# Fitting an antibody to a phage structural protein

The starting design is an antibody Fv that sits across a helix and neighboring strands of a virion structural protein from unclassified Caudoviricetes. All structures and binding outcomes here are computed, and none is measured experimentally.

Target: MSLAGAILISTTIVSGIYAGGSSETTTKMESIDSCWKAVGAIQDTTAANGTKVKVVRTQAGVVLEYEFDNKNIRREMSCVSM

Starting design: VH: QVQLQHSGGGLEQPGGSLRISCAASGFTFSNSFMSWVRQAPGKGLQWVSTISQGGSRAHYADSVRGRFTVSRDTSKNMVYLQMNSLRVEDTALYYCVKDNFGFDFWGQGTLVTVSS VL: DIQMTQSPATLSVSPGETVTLSCRASQSVEEYVAWYRHKAGQAPMILVSGGSTLASGAPARFSGSGYGTEFTLTITSLQSEDFAVYYCLQWREYPFTFGQGTKVEVK

Predicted starting complex, target first:
Amino acid sequence: MSLAGAILISTTIVSGIYAGGSSETTTKMESIDSCWKAVGAIQDTTAANGTKVKVVRTQAGVVLEYEFDNKNIRREMSCVSM
Amino acid sequence: QVQLQHSGGGLEQPGGSLRISCAASGFTFSNSFMSWVRQAPGKGLQWVSTISQGGSRAHYADSVRGRFTVSRDTSKNMVYLQMNSLRVEDTALYYCVKDNFGFDFWGQGTLVTVSS
Amino acid sequence: DIQMTQSPATLSVSPGETVTLSCRASQSVEEYVAWYRHKAGQAPMILVSGGSTLASGAPARFSGSGYGTEFTLTITSLQSEDFAVYYCLQWREYPFTFGQGTKVEVK
Repeated sequence: MSLAGAILISTTIVSGIYAGGSSETTTKMESIDSCWKAVGAIQDTTAANGTKVKVVRTQAGVVLEYEFDNKNIRREMSCVSM
Repeated sequence: QVQLQHSGGGLEQPGGSLRISCAASGFTFSNSFMSWVRQAPGKGLQWVSTISQGGSRAHYADSVRGRFTVSRDTSKNMVYLQMNSLRVEDTALYYCVKDNFGFDFWGQGTLVTVSS
Repeated sequence: DIQMTQSPATLSVSPGETVTLSCRASQSVEEYVAWYRHKAGQAPMILVSGGSTLASGAPARFSGSGYGTEFTLTITSLQSEDFAVYYCLQWREYPFTFGQGTKVEVK
């Protein structure tokens, strides 16, 4: 386990005109609370400039669904305590 | 075991204000969305409001947006619903709800009555 | 807003019977549906979440099915505590919406 207190796991799935693809990132966070606040900030940033973002709640966390640059984006985010 | 203990109900006049509260225990509060659901006399269940983990986002039913404010205090394991500009149609039993993959645990509710 | 429509509105049955309750969403909600039993004077109790997952502590006689727009709750061998009002809920998107309820009453 990391000394950072929590891990933000973000998985991005892209589909649409292109063949689908996915990527995963992890980010160490100081606490579980700061991790969930970061998830909220990502939602706000993604919706900036009027992007229509659908927020889906799952057992593990939060999923953002939106369209950007003619692609359908699904970004799945969760916070795991260390 | 999960416990959600209500406080703050009562009687108010239209246009008045009331704050209801919910104390949570028995689960990792910081990982859970928390919701308020109400049931008016003789009616079904109506979602009122949800507050996200960390408290960064709040959502409201159209009938209460602009009048009600949901908040949470993670250090005290508390959820609050501030109800302003109360209307007779806000009369209901208000449930605090643990909101993790559905509304998986409900408090016993607190009654809010709005009448002249 | 997604409307959830339950049927029937009222069901009159005897103890020990098997019943199926229905819930229809006005647009796809994927699996994000839960079912509740609500007895008068008590808090609602979750029975099924995610369309088909039996909730922890819910009796095994309950089962859920569905994906998208059509959902069912089946109660095998009704017990005395099962005469109550049942609600479905979608949480796919805000505003979260309940069905109007199905009352299950003794014949």

Numbering runs sequentially along each chain. Target R57, on a strand, is surrounded by heavy-chain F33 and D99 and light-chain W91 and F96. Heavy-chain N31 and Q53 meet the target helix at W36, while light-chain R92 and E93 form salt bridges with target E65 and K54, respectively. Each candidate is built on the incumbent, the best design so far.

## 1. What does heavy-chain S52F/Q53P do?

Prediction: The candidate is superior by the score and becomes the incumbent.

In CDR-H2, S52 has no stable partner, whereas F52 lies against target V62. P53 preserves the contact with target W36, which heavy-chain F33 and S56 now also engage. Added nonpolar contact and a stiffer loop may both help.

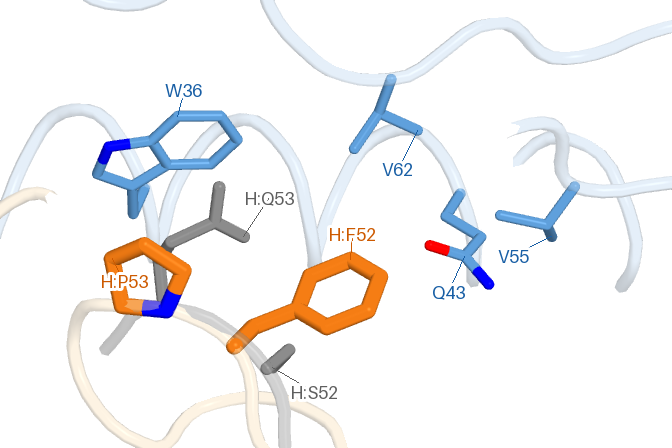
Heavy-chain S52F/Q53P, with old side chains gray, new ones orange, and target W36, Q43, V55 and V62 blue. Throughout, dashed lines are the polar contacts of just the one model drawn; a bond that most other predictions lack is treated as absent in the text.

## 2. How does heavy-chain F33Y/P53R/F101S fare?

Prediction: It is expected to bind far worse.

The original residues cover target W36, R57, V62 and Q59, and every replacement is more polar. The candidate cannot be placed reliably on the target, so its contacts offer no explanation.

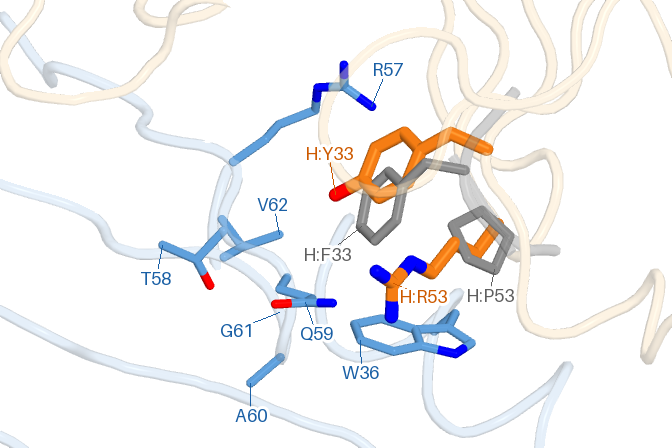
Heavy-chain F33Y/P53R beside target W36 and R57 through V62.

## 3. What about heavy-chain N31R with light-chain Y94Q/F96L?

Prediction: These mutations are computed to be highly unfavorable.

In the incumbent, heavy-chain N31 hydrogen-bonds to target W36, and both light-chain rings touch target R57. Removing these supports may be costly, but the new arrangement is uncertain.

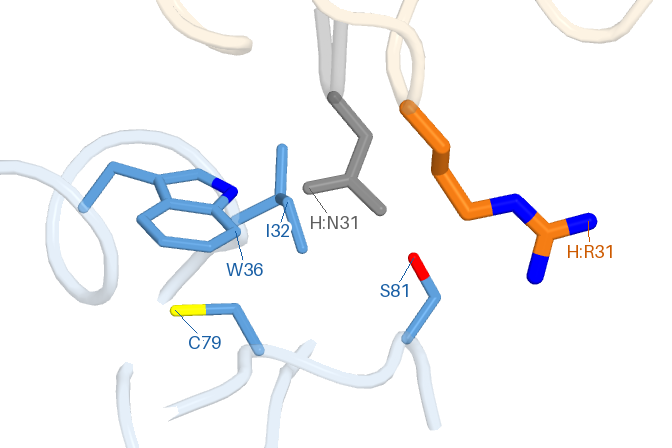
Heavy-chain N31R with target I32, W36 and C79.

## 4. What follows from heavy-chain N31E/D99Q?

Prediction: By the score, it is far inferior.

Neutral glutamine cannot reproduce D99's salt bridge with target R57, and E31 introduces charge where asparagine meets target I32 and W36. Either could matter, though no dependable complex emerges to inspect.

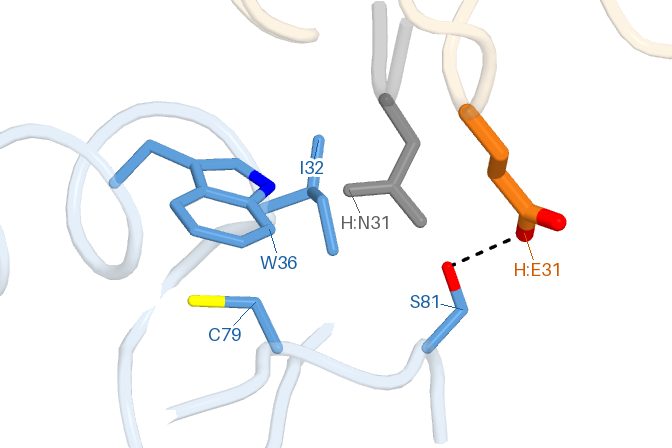
Heavy-chain N31E with target I32, W36 and C79.

## 5. How does heavy-chain R57L with light-chain E93D/F96M compare?

Prediction: Modelled binding is much worse.

Leucine cannot maintain the heavy-chain arginine's salt bridge to target D44, while the light-chain mutations alter partners of target K54 and R57. With the binding geometry unresolved, no single cause stands out.

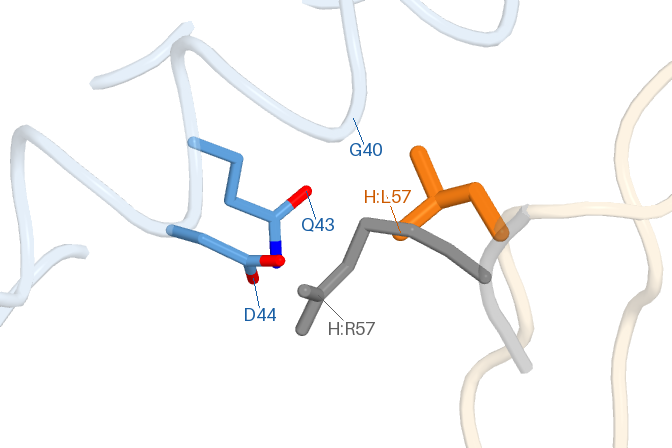
Heavy-chain R57L near target G40, Q43 and D44.

## 6. What if heavy-chain F33L joins light-chain R92V?

Prediction: The pair is computed to be strongly unfavorable.

It removes a ring touching target W36, R57 and V62, along with the charge paired with target E65. Both losses are plausible causes, but the replacements cannot be located with confidence.

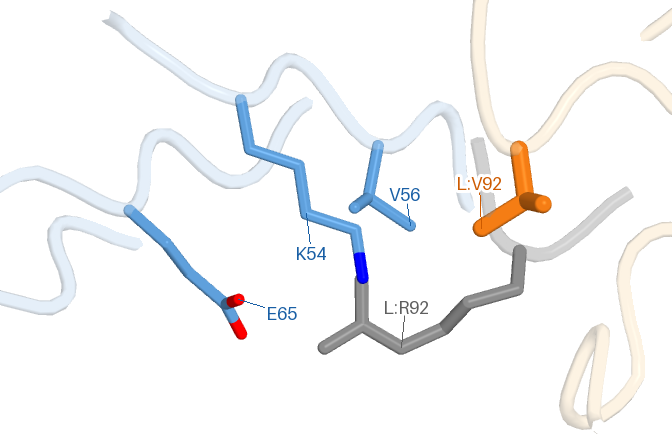
Light-chain R92V near target K54, V56 and E65.

## 7. What comes of heavy-chain N100Q with light-chain F96D?

Prediction: This candidate is predicted to bind far better and takes over as incumbent.

In CDR-L3, D96 replaces a ring's contact with target R57 by a salt bridge, and light-chain Y94 gains a hydrogen bond to that arginine. In CDR-H3, the longer Q100 hydrogen-bonds to the backbone of target Q59, a residue N100 only grazes. A second carboxylate plausibly suits the enclosed positive charge, although neither mutation is tested alone.

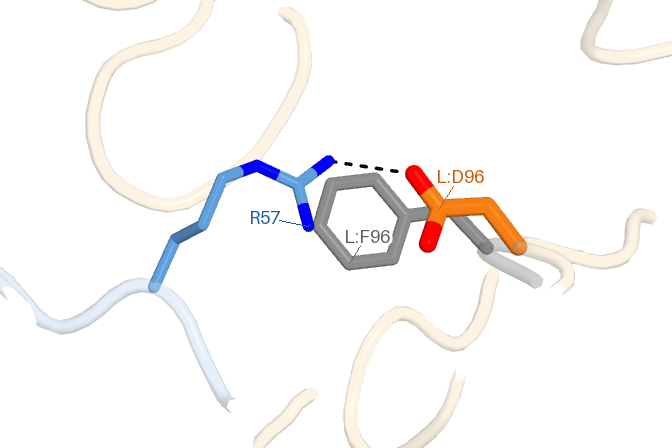
Light-chain F96D beside target R57.

## 8. What does heavy-chain F33Y/P53R do on this incumbent?

Prediction: It is far inferior by the score.

Y33 and R53 gain hydrogen bonds to the target backbone at G61 and A60. However, heavy-chain position 33 and S56 lose their contacts with target W36, and heavy-chain F52 leaves target V62. New hydrogen bonds apparently do not repay a disturbed fit.

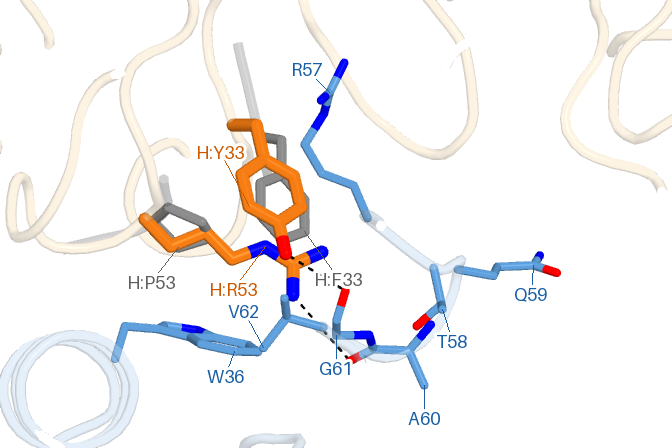
Heavy-chain F33Y/P53R with target W36, R57, A60, G61 and V62.

## 9. Where does heavy-chain S30L/D99S land?

Prediction: Expected binding is far worse.

L30 rests on target I32, which serine only brushes, but S99 gives up the salt bridge to target R57. Together with candidate 4, this suggests that heavy-chain D99 matters, even with light-chain D96 present.

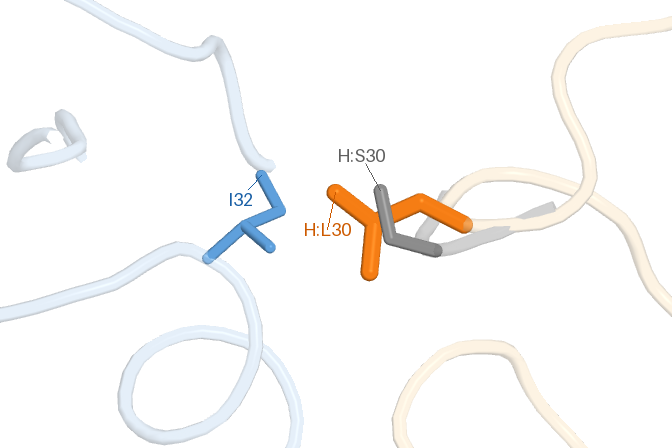
Heavy-chain S30L beside target I32.

## 10. What about heavy-chain S30F with light-chain Y94T?

Prediction: The combination is computed to be unfavorable.

F30 also reaches target I32, but the short T94 loses tyrosine's contacts with target V55 and R57, including the hydrogen bond. Again, a gain at the edge seems insufficient to offset a loss at the center.

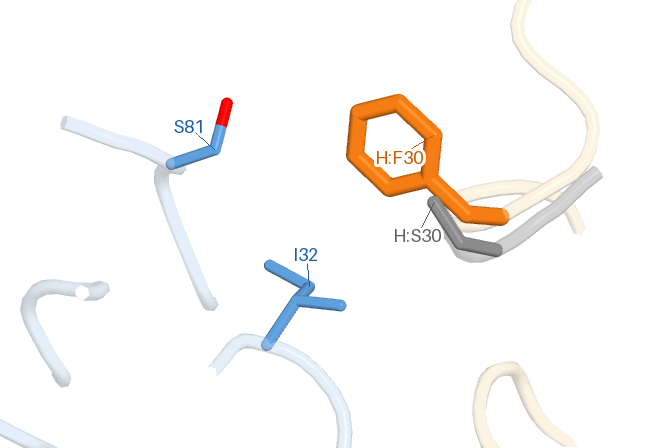
Heavy-chain S30F near target I32 and S81.

## 11. How does heavy-chain P53F/G54D compare?

Prediction: It is predicted to bind much worse.

F53 still touches target W36, and D54 meets target K37 without forming a salt bridge. Heavy-chain F33 loses target W36, while heavy-chain F52 shifts from target V62 to Q43 and V55. The larger side chains may displace their neighbors.

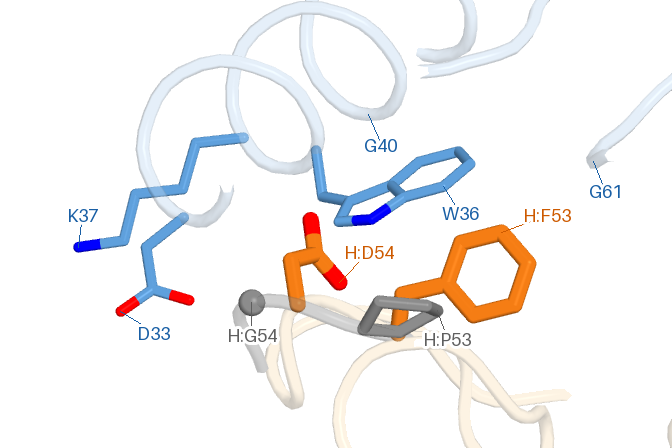
Heavy-chain P53F/G54D with target D33, W36 and K37.

## 12. What if heavy-chain F33L accompanies light-chain E93Q?

Prediction: The score marks it as far inferior.

Glutamine removes the charge paired with target K54, and leucine replaces the ring between target W36 and R57. As in candidate 6, no trustworthy placement results. Suspicion falls on the shared F33L, though it is never isolated.

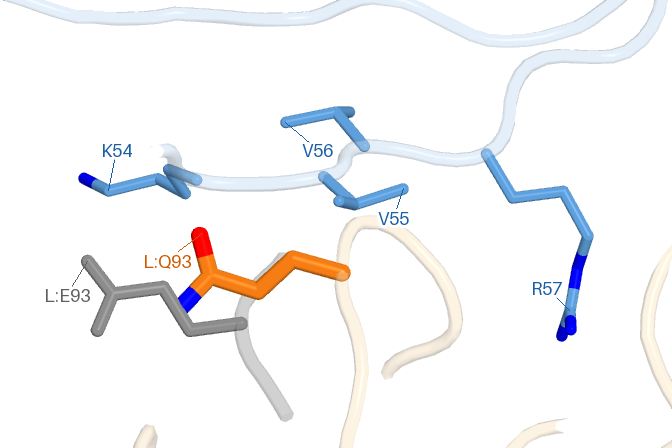
Light-chain E93Q beside target K54 through R57.

## 13. What follows from heavy-chain N31P/S35G?

Prediction: Modelled binding is worse.

N31 touches target I32 and hydrogen-bonds to target W36 and the C79 backbone. Proline lacks the amide side chain and merely skims W36. G35 loses only a marginal contact with target R57, making N31P the likelier cause.

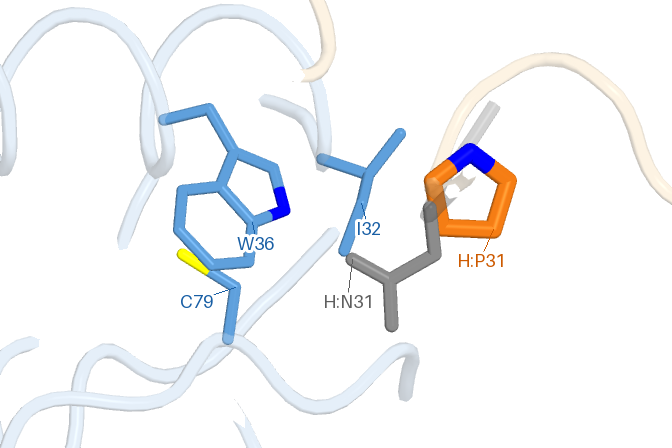
Heavy-chain N31P near target I32, W36 and C79.

## 14. How does heavy-chain T50Y/F101S fare?

Prediction: It is about level by the score, and the incumbent stays.

Y50 touches target R57 as threonine does, while S101 keeps target Q59 but loses T58. A ring at heavy-chain position 101 may be dispensable, unless other changes compensate.

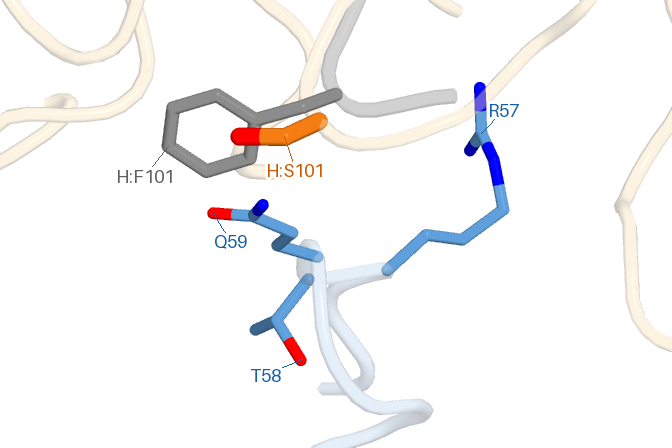
Heavy-chain F101S with target R57, T58 and Q59.

## 15. What comes of heavy-chain F52L with light-chain Y94R?

Prediction: The pair is computed to be very unfavorable.

Rings contacting target V62, V55 and R57 disappear, and the new arginine could repel target R57. That remains an inference, since the modelled complex is unreliable.

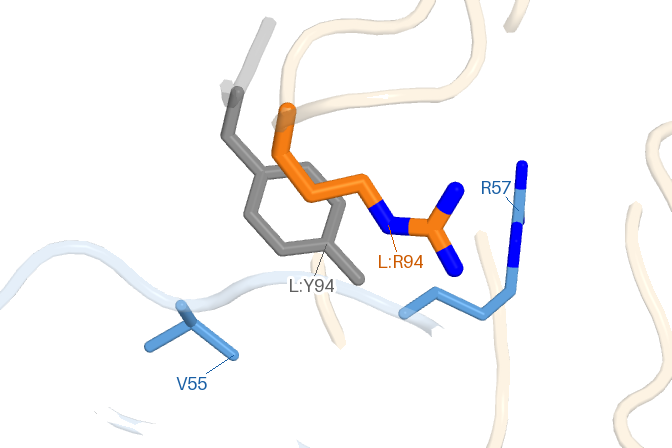
Light-chain Y94R near target V55 and R57.

## 16. What does light-chain Y32M/E93D do?

Prediction: Expected binding is essentially unchanged, so neither mutation is kept.

M32 retains target V56 but not T58, and the shorter D93 still forms the salt bridge with target K54. Preserving nonpolar contact and negative charge appears sufficient here.

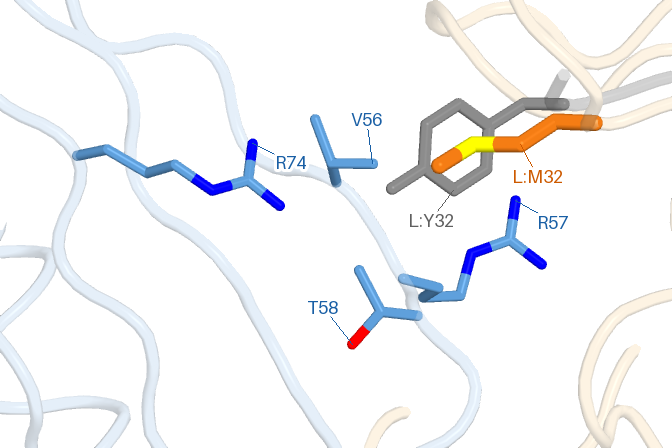
Light-chain Y32M near target V56, T58 and R74.

## 17. Where does heavy-chain G54S/R57G/F101Y land?

Prediction: It is predicted to bind better and becomes the incumbent.

S54 hydrogen-bonds to target D33, which glycine hardly reaches, and Y101 keeps the contacts with target T58 and Q59. G57 surrenders a hydrogen bond to target Q43 and the salt bridge to target D44, so these appear dispensable here. The serine's bond may explain the gain, but the three effects cannot be separated.

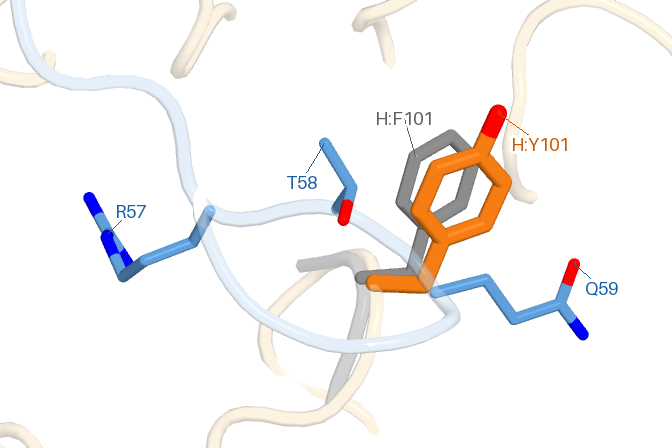
Heavy-chain F101Y with target R57, T58 and Q59.

## What does this target want from a binder?

Candidate 17 is the best overall, far superior to the start by the score, with a confidently predicted interface. It carries heavy-chain S52F/Q53P/G54S/R57G/N100Q/F101Y and light-chain F96D.

Final design: VH: QVQLQHSGGGLEQPGGSLRISCAASGFTFSNSFMSWVRQAPGKGLQWVSTIFPSGSGAHYADSVRGRFTVSRDTSKNMVYLQMNSLRVEDTALYYCVKDQYGFDFWGQGTLVTVSS VL: DIQMTQSPATLSVSPGETVTLSCRASQSVEEYVAWYRHKAGQAPMILVSGGSTLASGAPARFSGSGYGTEFTLTITSLQSEDFAVYYCLQWREYPDTFGQGTKVEVK

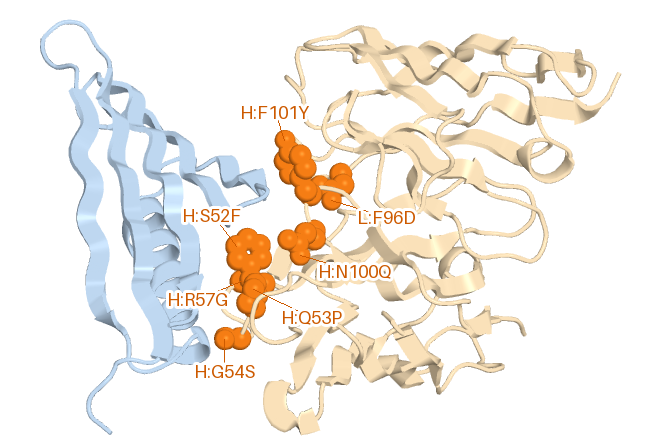
The final complex, with the target pale blue, the binder pale orange and side chains that differ from the start as orange spheres.

The predictions favor enclosing target R57 with two acids, heavy-chain D99 and light-chain D96, and with the aromatic rings of heavy-chain F33 and light-chain W91 and Y94. Around target W36 and D33, they favor a heavy-chain amide at 31, proline at 53 and serines at 54 and 56. Nearby, heavy-chain F52 supplies a nonpolar surface for target V55 and V62.

There appears to be more freedom at heavy-chain 50 and 101 and light-chain 32, and either acid at light-chain 93 can pair with target K54. Although every mutation is judged in combination, the predictions argue against bulky residues at heavy-chain 53, replacing heavy-chain N31 or F33, and trading the partners of target R57 for contacts at the rim.